Scientist: The target is a nuclear transport factor 2 family protein from Sporichthya: MSMPAVLEDFFAAIEKRDVEAMSACFTEDATYATAVPLPALVGREAIVTMFGSLLGAVGSARFEIVGYTVDGDRVWTERIDHFTFGDRPVAIECMGVFELVEGDRIKAVRDYVDMNTWRERKGA

The starting minibinder is: MEEILKKVTLEQVKAFAEFKKKPKPSAKKKKEFKKILKELAKKLRKILKEEYPDISKEDKKIFEKQLKENKIILEFFFDFIN

Here is the predicted structure of the unmutated complex.
């Protein structure tokens, strides 16, 4: 099954740093857990405000989709998330699950990532 | 209750976004950020008391949990970019 258009739009919005396009991808009450088991951000406006701030702090961002599986309204993604801090590239492997509403908008995201690896690659 | 929690989360995220605009963080800057979150939590508790004086003990526990969880999330994001 092909990747739902809303997820393609979300990944493109990240790379383009397009906060309005990003906002259109979420339900109003969406939740986003960026590193399970840490708590999730609650609400579309808070999610978009946070990502806008984080995207402003990096030189670039790109979510590379290595593979995915669509199971109804749930999409399981294997990603490599690429960032630059200044000119320095830093990437991290991530497994993310997206729960959609009628295949149209994101209602929940849970990202699984090894934060110790991130800290080592990001450095001091 | 759900609307209150979204408002609280947004206010704490806005504080992070505004503080992050400052020059490159340091150890002193992380302590300052934690202090700002503590002061904001005090303001949000005051607003809750004024606007919802009859709030149940159960709902107040949910509110306090949200404040704590958002602090954890925001400290994670602070460390992510630094």
């Amino acid at each position: 099954m092909s990747m739902p258009a809303v997820l393609e739009d979300f990944f493109a919005a990240i790379e383009k740093r397009d906060v309005e396009a990003m906002s259109a991808c979420f339900t109003e009450d969406a939740t986003y857990a960026t590193a399970v088991p840490l708590p999730a951000l609650v609400g579309r406006e808070a999610i978009v405000t946070m990502f806008g701030s984080l995207l402003g702090a990096v030189g670039s961002a790109r979510f590379e989709i290595v593979g995915y599986t669509v199971d109804g309204d749930r999409v399981w993604t294997e990603r490599i998330d690429h960032f630059t801090f200044g000119d320095r590239p830093v990437a991290i492997e991530c497994m993310g699950v997206f729960e959609l509403v009628e295949g149209d908008r994101i209602k929940a995201v849970r990202d699984y990532v090894d934060m110790n690896t991130w800290r080592e690659r990001k450095g001091a | 209750m759900e609307e209150i929690l979204k408002k609280v989360t947004l206010e704490q995220v806005k504080a992070f976004a505004e503080f992050k605009k400052k020059p490159k963080p340091s150890a002193k800057k992380k302590k300052e950020f934690k202090k700002i979150l503590k002061e904001l939590a005090k303001k949000l508790r005051k607003i809750l008391k004024e606007e919802y004086p009859d709030i149940s003990k159960e709902d107040k526990k949910i509110f306090e949990k949200q404040l704590k969880e958002n602090k954890i999330i925001l400290e994670f994001f602070f460390d992510f970019i630094n």

Colleague: All structures and binding outcomes here are computed predictions, not measurements.

Scientist: After E2L/K6R/F16M/F80H, how well does this binder bind?

Colleague: Less well, by prediction, so the start remains the incumbent. Arg6 keeps the salt bridge to target Glu28, but Met16 loses most of Phe16's packing, and His80 trades packing against target Phe83 and Trp118 for mainly polar contacts. Losing hydrophobic contact may be the cost.

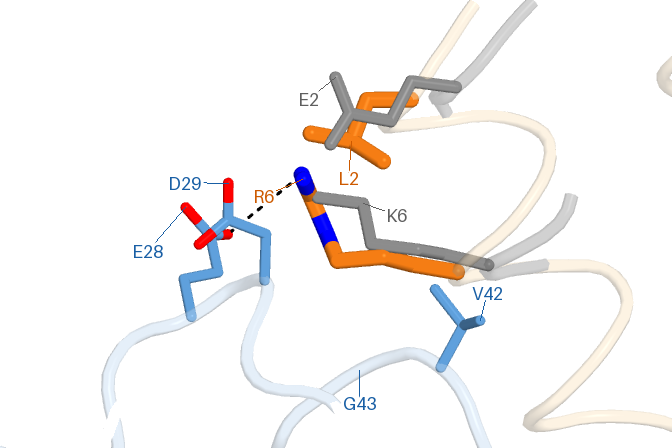
K6R/E2L near target Glu28 and Asp29, with old side chains gray, new ones orange and target residues blue. The close-ups each come from a single predicted structure, whose polar contacts are dashed; the text follows the consensus of the predictions, so the two can differ.

Scientist: Estimate whether T9Q/K22L improves, impairs or maintains binding.

Colleague: It impairs predicted binding and is dropped. The longer Gln9 hydrogen-bonds to the target backbone at Ala40 and Val42, while binder Lys6 loses its salt bridge. Position 22 lies outside the interface, and neither mutation can be blamed alone.

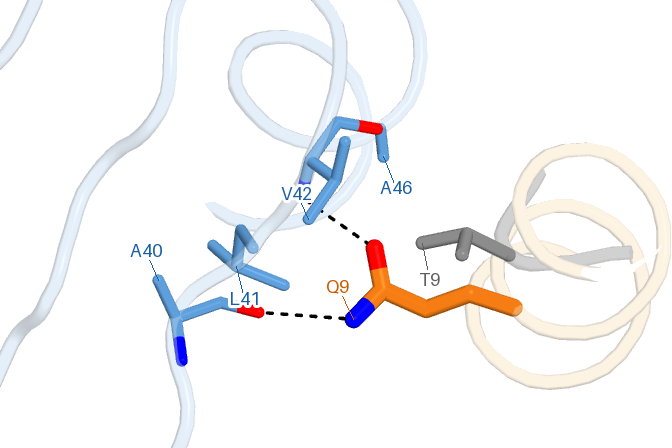
T9Q beside target Ala40, Leu41 and Val42.

Scientist: Is A17K/L44E/Q66W/I73F likely to strengthen binding?

Colleague: No, it is predicted to weaken it greatly. Trp66 meets target Pro39, while Phe73 gives up Pro39 and Ala40 for Leu38. The binder shifts and its Lys6 salt bridge breaks, perhaps because this target loop accommodates the added bulk poorly.

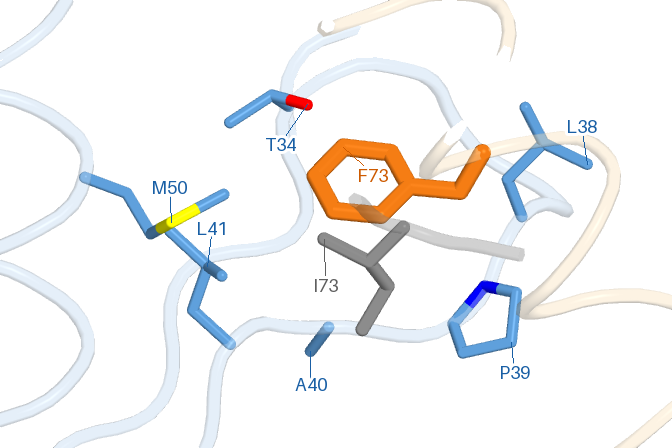
I73F beside target Leu38, Pro39 and Leu41.

Scientist: How does binding fare after K6R/T9Q/I36E/D79E?

Colleague: It is predicted to improve, making this the incumbent. Arg6 holds target Glu28 by both salt bridge and backbone hydrogen bond, and Gln9 again bonds to the target backbone. Glu79, one carbon longer than aspartate, reaches target Arg119, while Glu36 makes no lasting contact. These polar links plausibly work together.

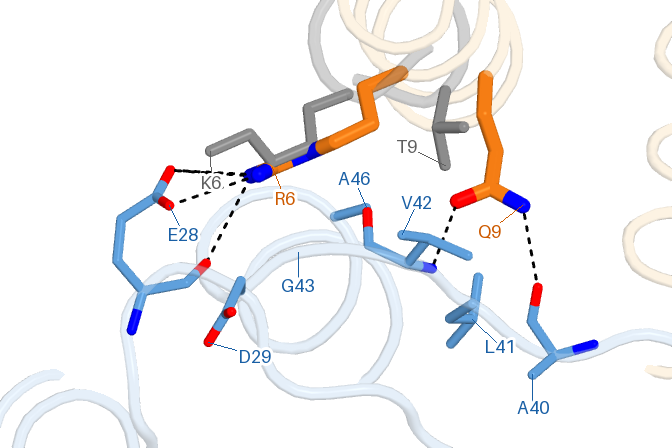
K6R/T9Q with target Glu28, Ala40 and Val42.

Scientist: Would Q9I/F16M/I72N/F80P improve, impair or maintain binding?

Colleague: It severely impairs predicted binding. No reliable placement emerges, so the new contacts are unknown. Isoleucine cannot make Gln9's side-chain hydrogen bonds, and proline may distort the binder's third helix where Phe80 meets target Trp118.

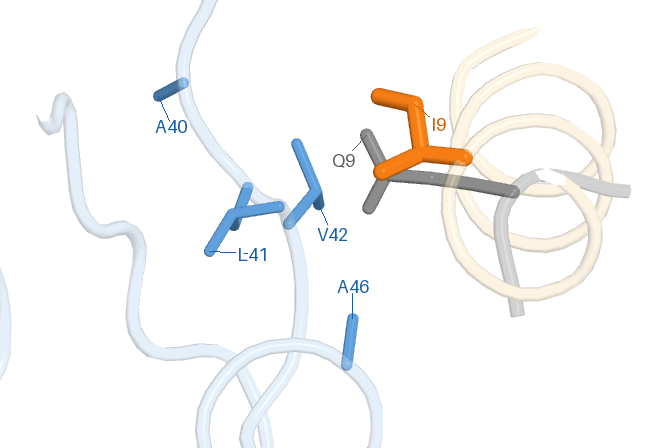
Q9I with target Ala40, Leu41 and Val42.

Scientist: Is V13L/E69W/I72W/F80V likely to help?

Colleague: No, expect much weaker binding. Val80 still touches target Trp118 but loses Leu54 and Phe83, and Trp72 only grazes target Leu38. Leu13 and Trp69 both find packing, apparently too little to compensate.

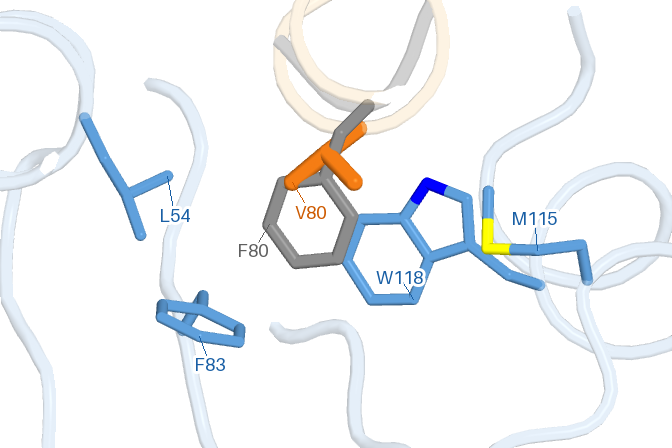
F80V among target Leu54, Phe83 and Trp118.

Scientist: After R6Q/L10A, how well does it bind?

Colleague: Far less well, by prediction. Neutral Gln6 lets go of target Glu28, and little Ala10 no longer reaches target Glu45 and Ala46. Binder Gln9 and Lys14 lose contacts too, suggesting that this stretch of the first helix loosens.

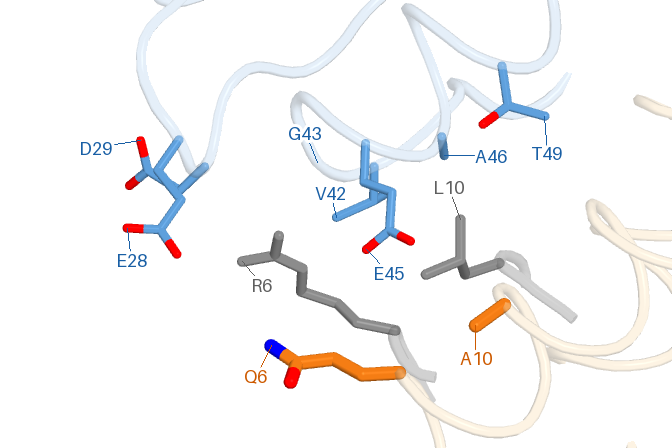
R6Q/L10A near target Glu28, Glu45 and Ala46.

Scientist: Estimate the effect of Q9I/V13L/K14F/F76L.

Colleague: A large loss of predicted binding. Nonpolar Ile9 and Phe14 forfeit the backbone hydrogen bonds and the salt bridge to target Glu45, respectively. Leu76 keeps target Leu38 and Met115 but misses Thr34 and Ala35, which the broader ring covers.

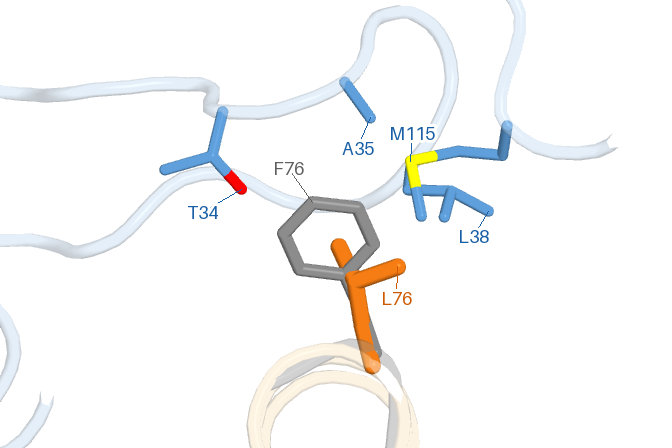
F76L among target Thr34, Ala35, Leu38 and Met115.

Scientist: Is A17H/K20R/Q66N/E75D likely to strengthen binding?

Colleague: Yes, the prediction improves, and this mutant becomes the incumbent. Where alanine hardly reaches, His17 rests against target Thr49 and hydrogen-bonds to Ser53. Arg20 bonds to that serine's backbone and extends over target Gly56 and Ala57. Asn66 and Asp75 lack stable contacts, though no mutation's share is isolated.

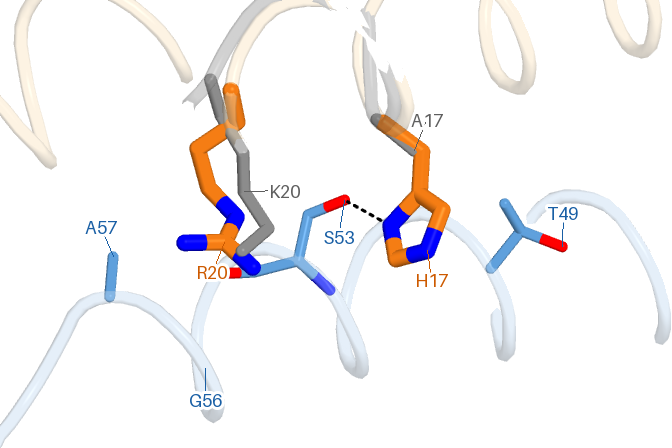
K20R/A17H with target Thr49, Ser53, Gly56 and Ala57.

Scientist: How well does it bind after I73V/I81Y?

Colleague: Much less well, the prediction says. Shorter Val73 retains target Pro39 but loses Ala40 and Leu41. Tyr81 adds hydrogen bonds to target Ser53 and Leu54, yet binder Phe16 and Arg20 lose some packing nearby, possibly through crowding.

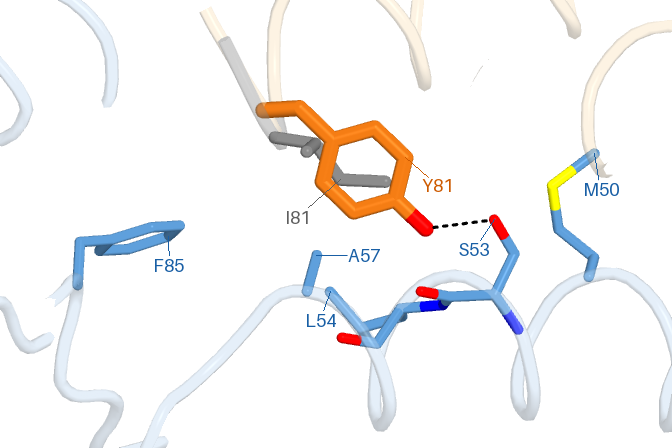
I81Y beside target Ser53, Leu54 and Ala57.

Scientist: Does K24I/I72L improve, impair or maintain binding?

Colleague: It improves predicted binding, and both mutations carry forward. Leu72 touches target Leu38 and Pro39 just as isoleucine does, and Ile24 sits in a binder loop off the interface. The contacts don't explain the gain.

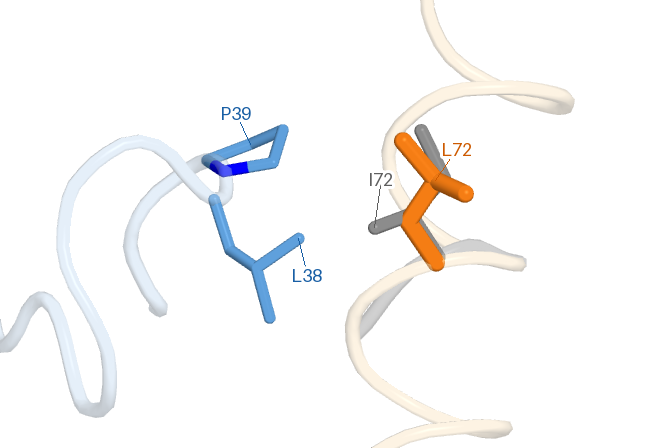
I72L against target Leu38 and Pro39.

Scientist: Is L10R/K14Y/H17F/N82S likely to tighten binding?

Colleague: No, predicted binding falls sharply. Arg10 takes over Lys14's salt bridge to target Glu45 but loses leucine's contact with target Ala46. Tyr14 scarcely engages, and Phe17 packs like histidine without bonding to target Ser53. Ser82 preserves its backbone bond, so the first helix is the likelier culprit.

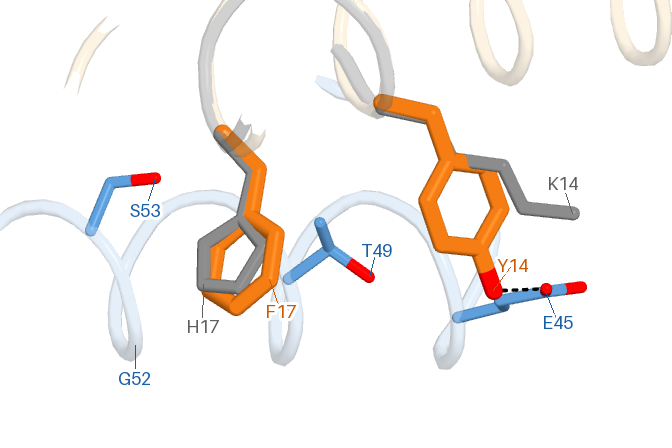
H17F/K14Y near target Glu45, Thr49 and Ser53.

Scientist: After R6K/Q9S, how well does it bind?

Colleague: Far less well, as computed. Both positions lose their hold on the target loops at Glu28, Ala40 and Val42. Charge and polarity are conserved, so reach and hydrogen-bond geometry probably matter.

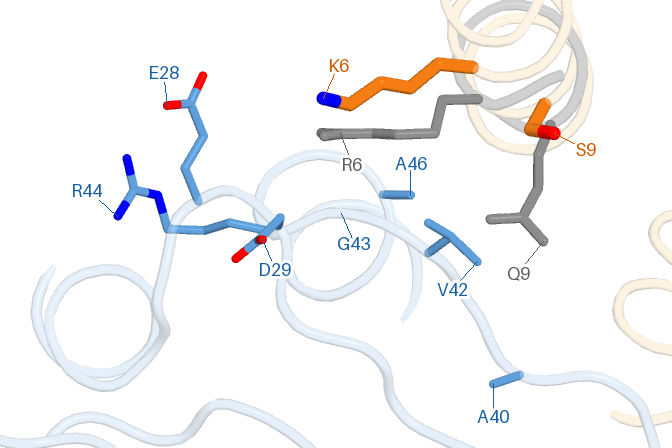
R6K/Q9S with target Glu28, Ala40 and Val42.

Scientist: Estimate what R20Q/K34E/Y52V/I55A does to binding.

Colleague: It roughly maintains predicted binding, so the incumbent stays. Gln20 drops arginine's contacts with target Ser53, Gly56 and Ala57, and the other positions are outside the interface. Arg20 may matter less than its contacts suggest.

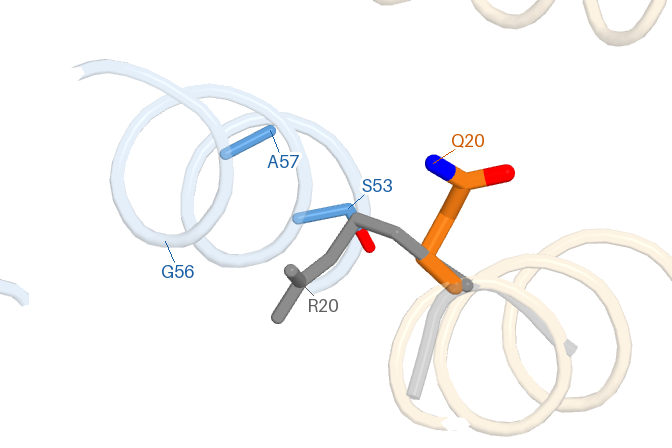
R20Q near target Ser53, Gly56 and Ala57.

Scientist: Is R6K/V13I/R20K/L72E likely to strengthen binding?

Colleague: No, expect weaker binding. Ile13 adds target Leu41, but both lysines lose the arginines' hydrogen bonds, and the salt bridge to target Glu28 goes. Glu72 only brushes target Leu38 and Pro39, a nonpolar patch probably ill suited to a charge.

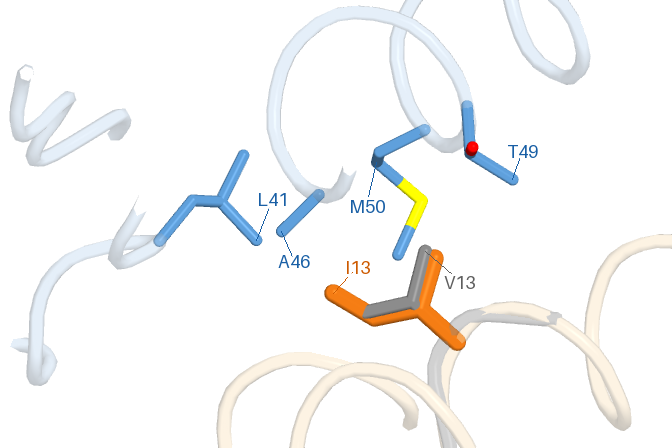
V13I among target Leu41, Ala46, Thr49 and Met50.

Scientist: How does binding fare after F16Y/R20Q/L72S/F76Y?

Colleague: About as well as before, by prediction, and the incumbent stands. Gln20 and Ser72 largely disengage. Tyr16 keeps target Met50 and Ser53, however, and Tyr76 keeps target Ala35, Leu38 and Met115, so retaining the rings may be enough.

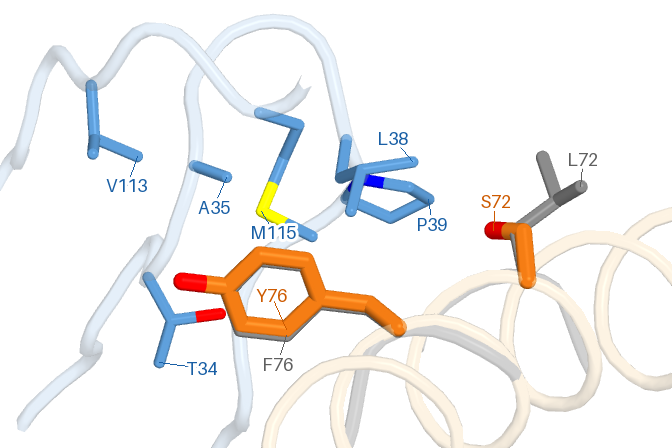
F76Y/L72S with target Ala35, Leu38, Pro39 and Met115.

Scientist: Would K14Y/F16Y/I73F/I81V improve, impair or maintain binding?

Colleague: It impairs modelled binding. Tyr14 replaces the salt bridge to target Glu45 with a hydrogen bond and packing, Phe73 loses target Ala40, and smaller Val81 loses target Leu54. Tyr16 keeps its contacts and seems least suspect.

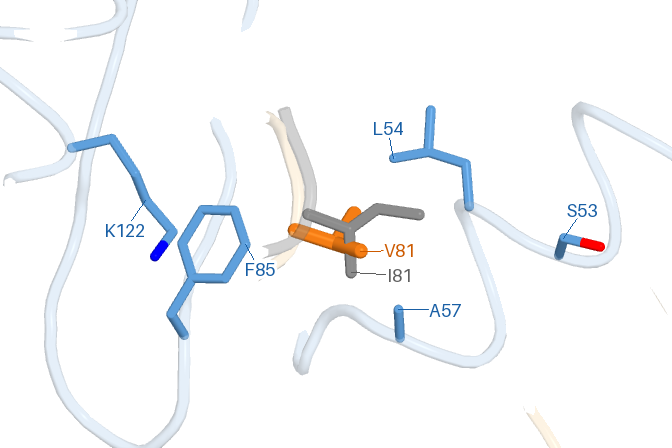
I81V near target Leu54 and Ala57.

Scientist: Is L10F/F16L/F77V/E79D likely to help?

Colleague: No, predicted binding weakens. Phe10 and Asp79 keep their partners, but Leu16 loses target Met50, and Val77 loses target Thr34 and Leu41 while gaining Leu54. The smaller side chains probably cover this hydrophobic surface less fully.

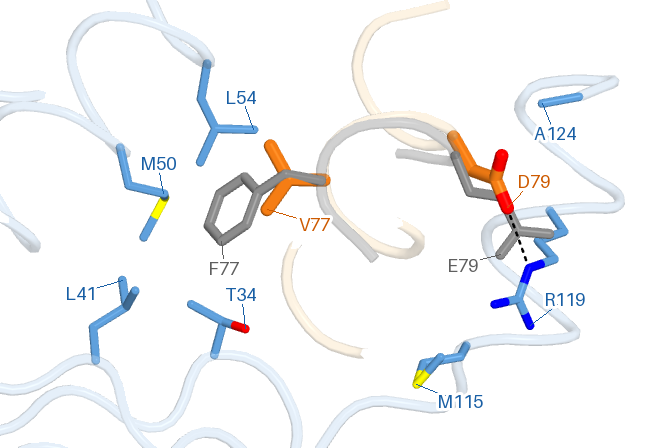
F77V/E79D with target Thr34, Leu41, Met50 and Arg119.

Scientist: Which design is best overall?

Colleague: The incumbent, carrying K6R/T9Q/A17H/K20R/K24I/I36E/Q66N/I72L/E75D/D79E. It is predicted to bind far better than the start, with a confidently modelled interface: MEEILRKVQLEQVKAFHEFRKKPIPSAKKKKEFKKELKELAKKLRKILKEEYPDISKEDKKIFEKNLKENKLILDFFFEFIN

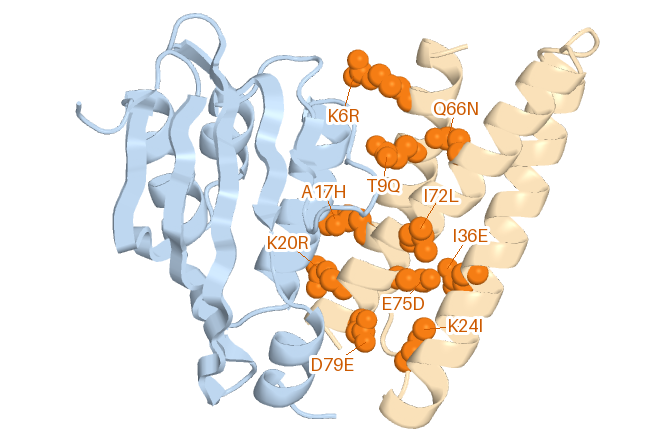
The final complex, with the target pale blue, the binder pale orange and side chains changed from the start as orange spheres.

Scientist: What does this target want from a binder?

Colleague: The predictions favor long polar side chains on the binder's first helix: Arg6 for target Glu28, Gln9 for the target backbone at Ala40 and Val42, and Lys14 for target Glu45. Leu10 and Val13 pack between them, and His17 offers a hydrogen bond to target Ser53.

They also favor rings at binder positions 16, 76, 77 and 80, covering the hydrophobic target surface around Leu38, Met50, Met115 and Trp118. Binder Leu72, Ile73 and Ile81 extend that packing, and Glu79 pairs with target Arg119. Binder position 20 appears more forgiving, and tyrosine seems tolerable at 16 and 76.

Since the mutations come in groups, these preferences are inferences. The predictions argue against shortening the polar side chains at 6 and 9, replacing the rings with smaller groups, resizing Ile73 or Ile81, and putting a negative charge against target Leu38 and Pro39.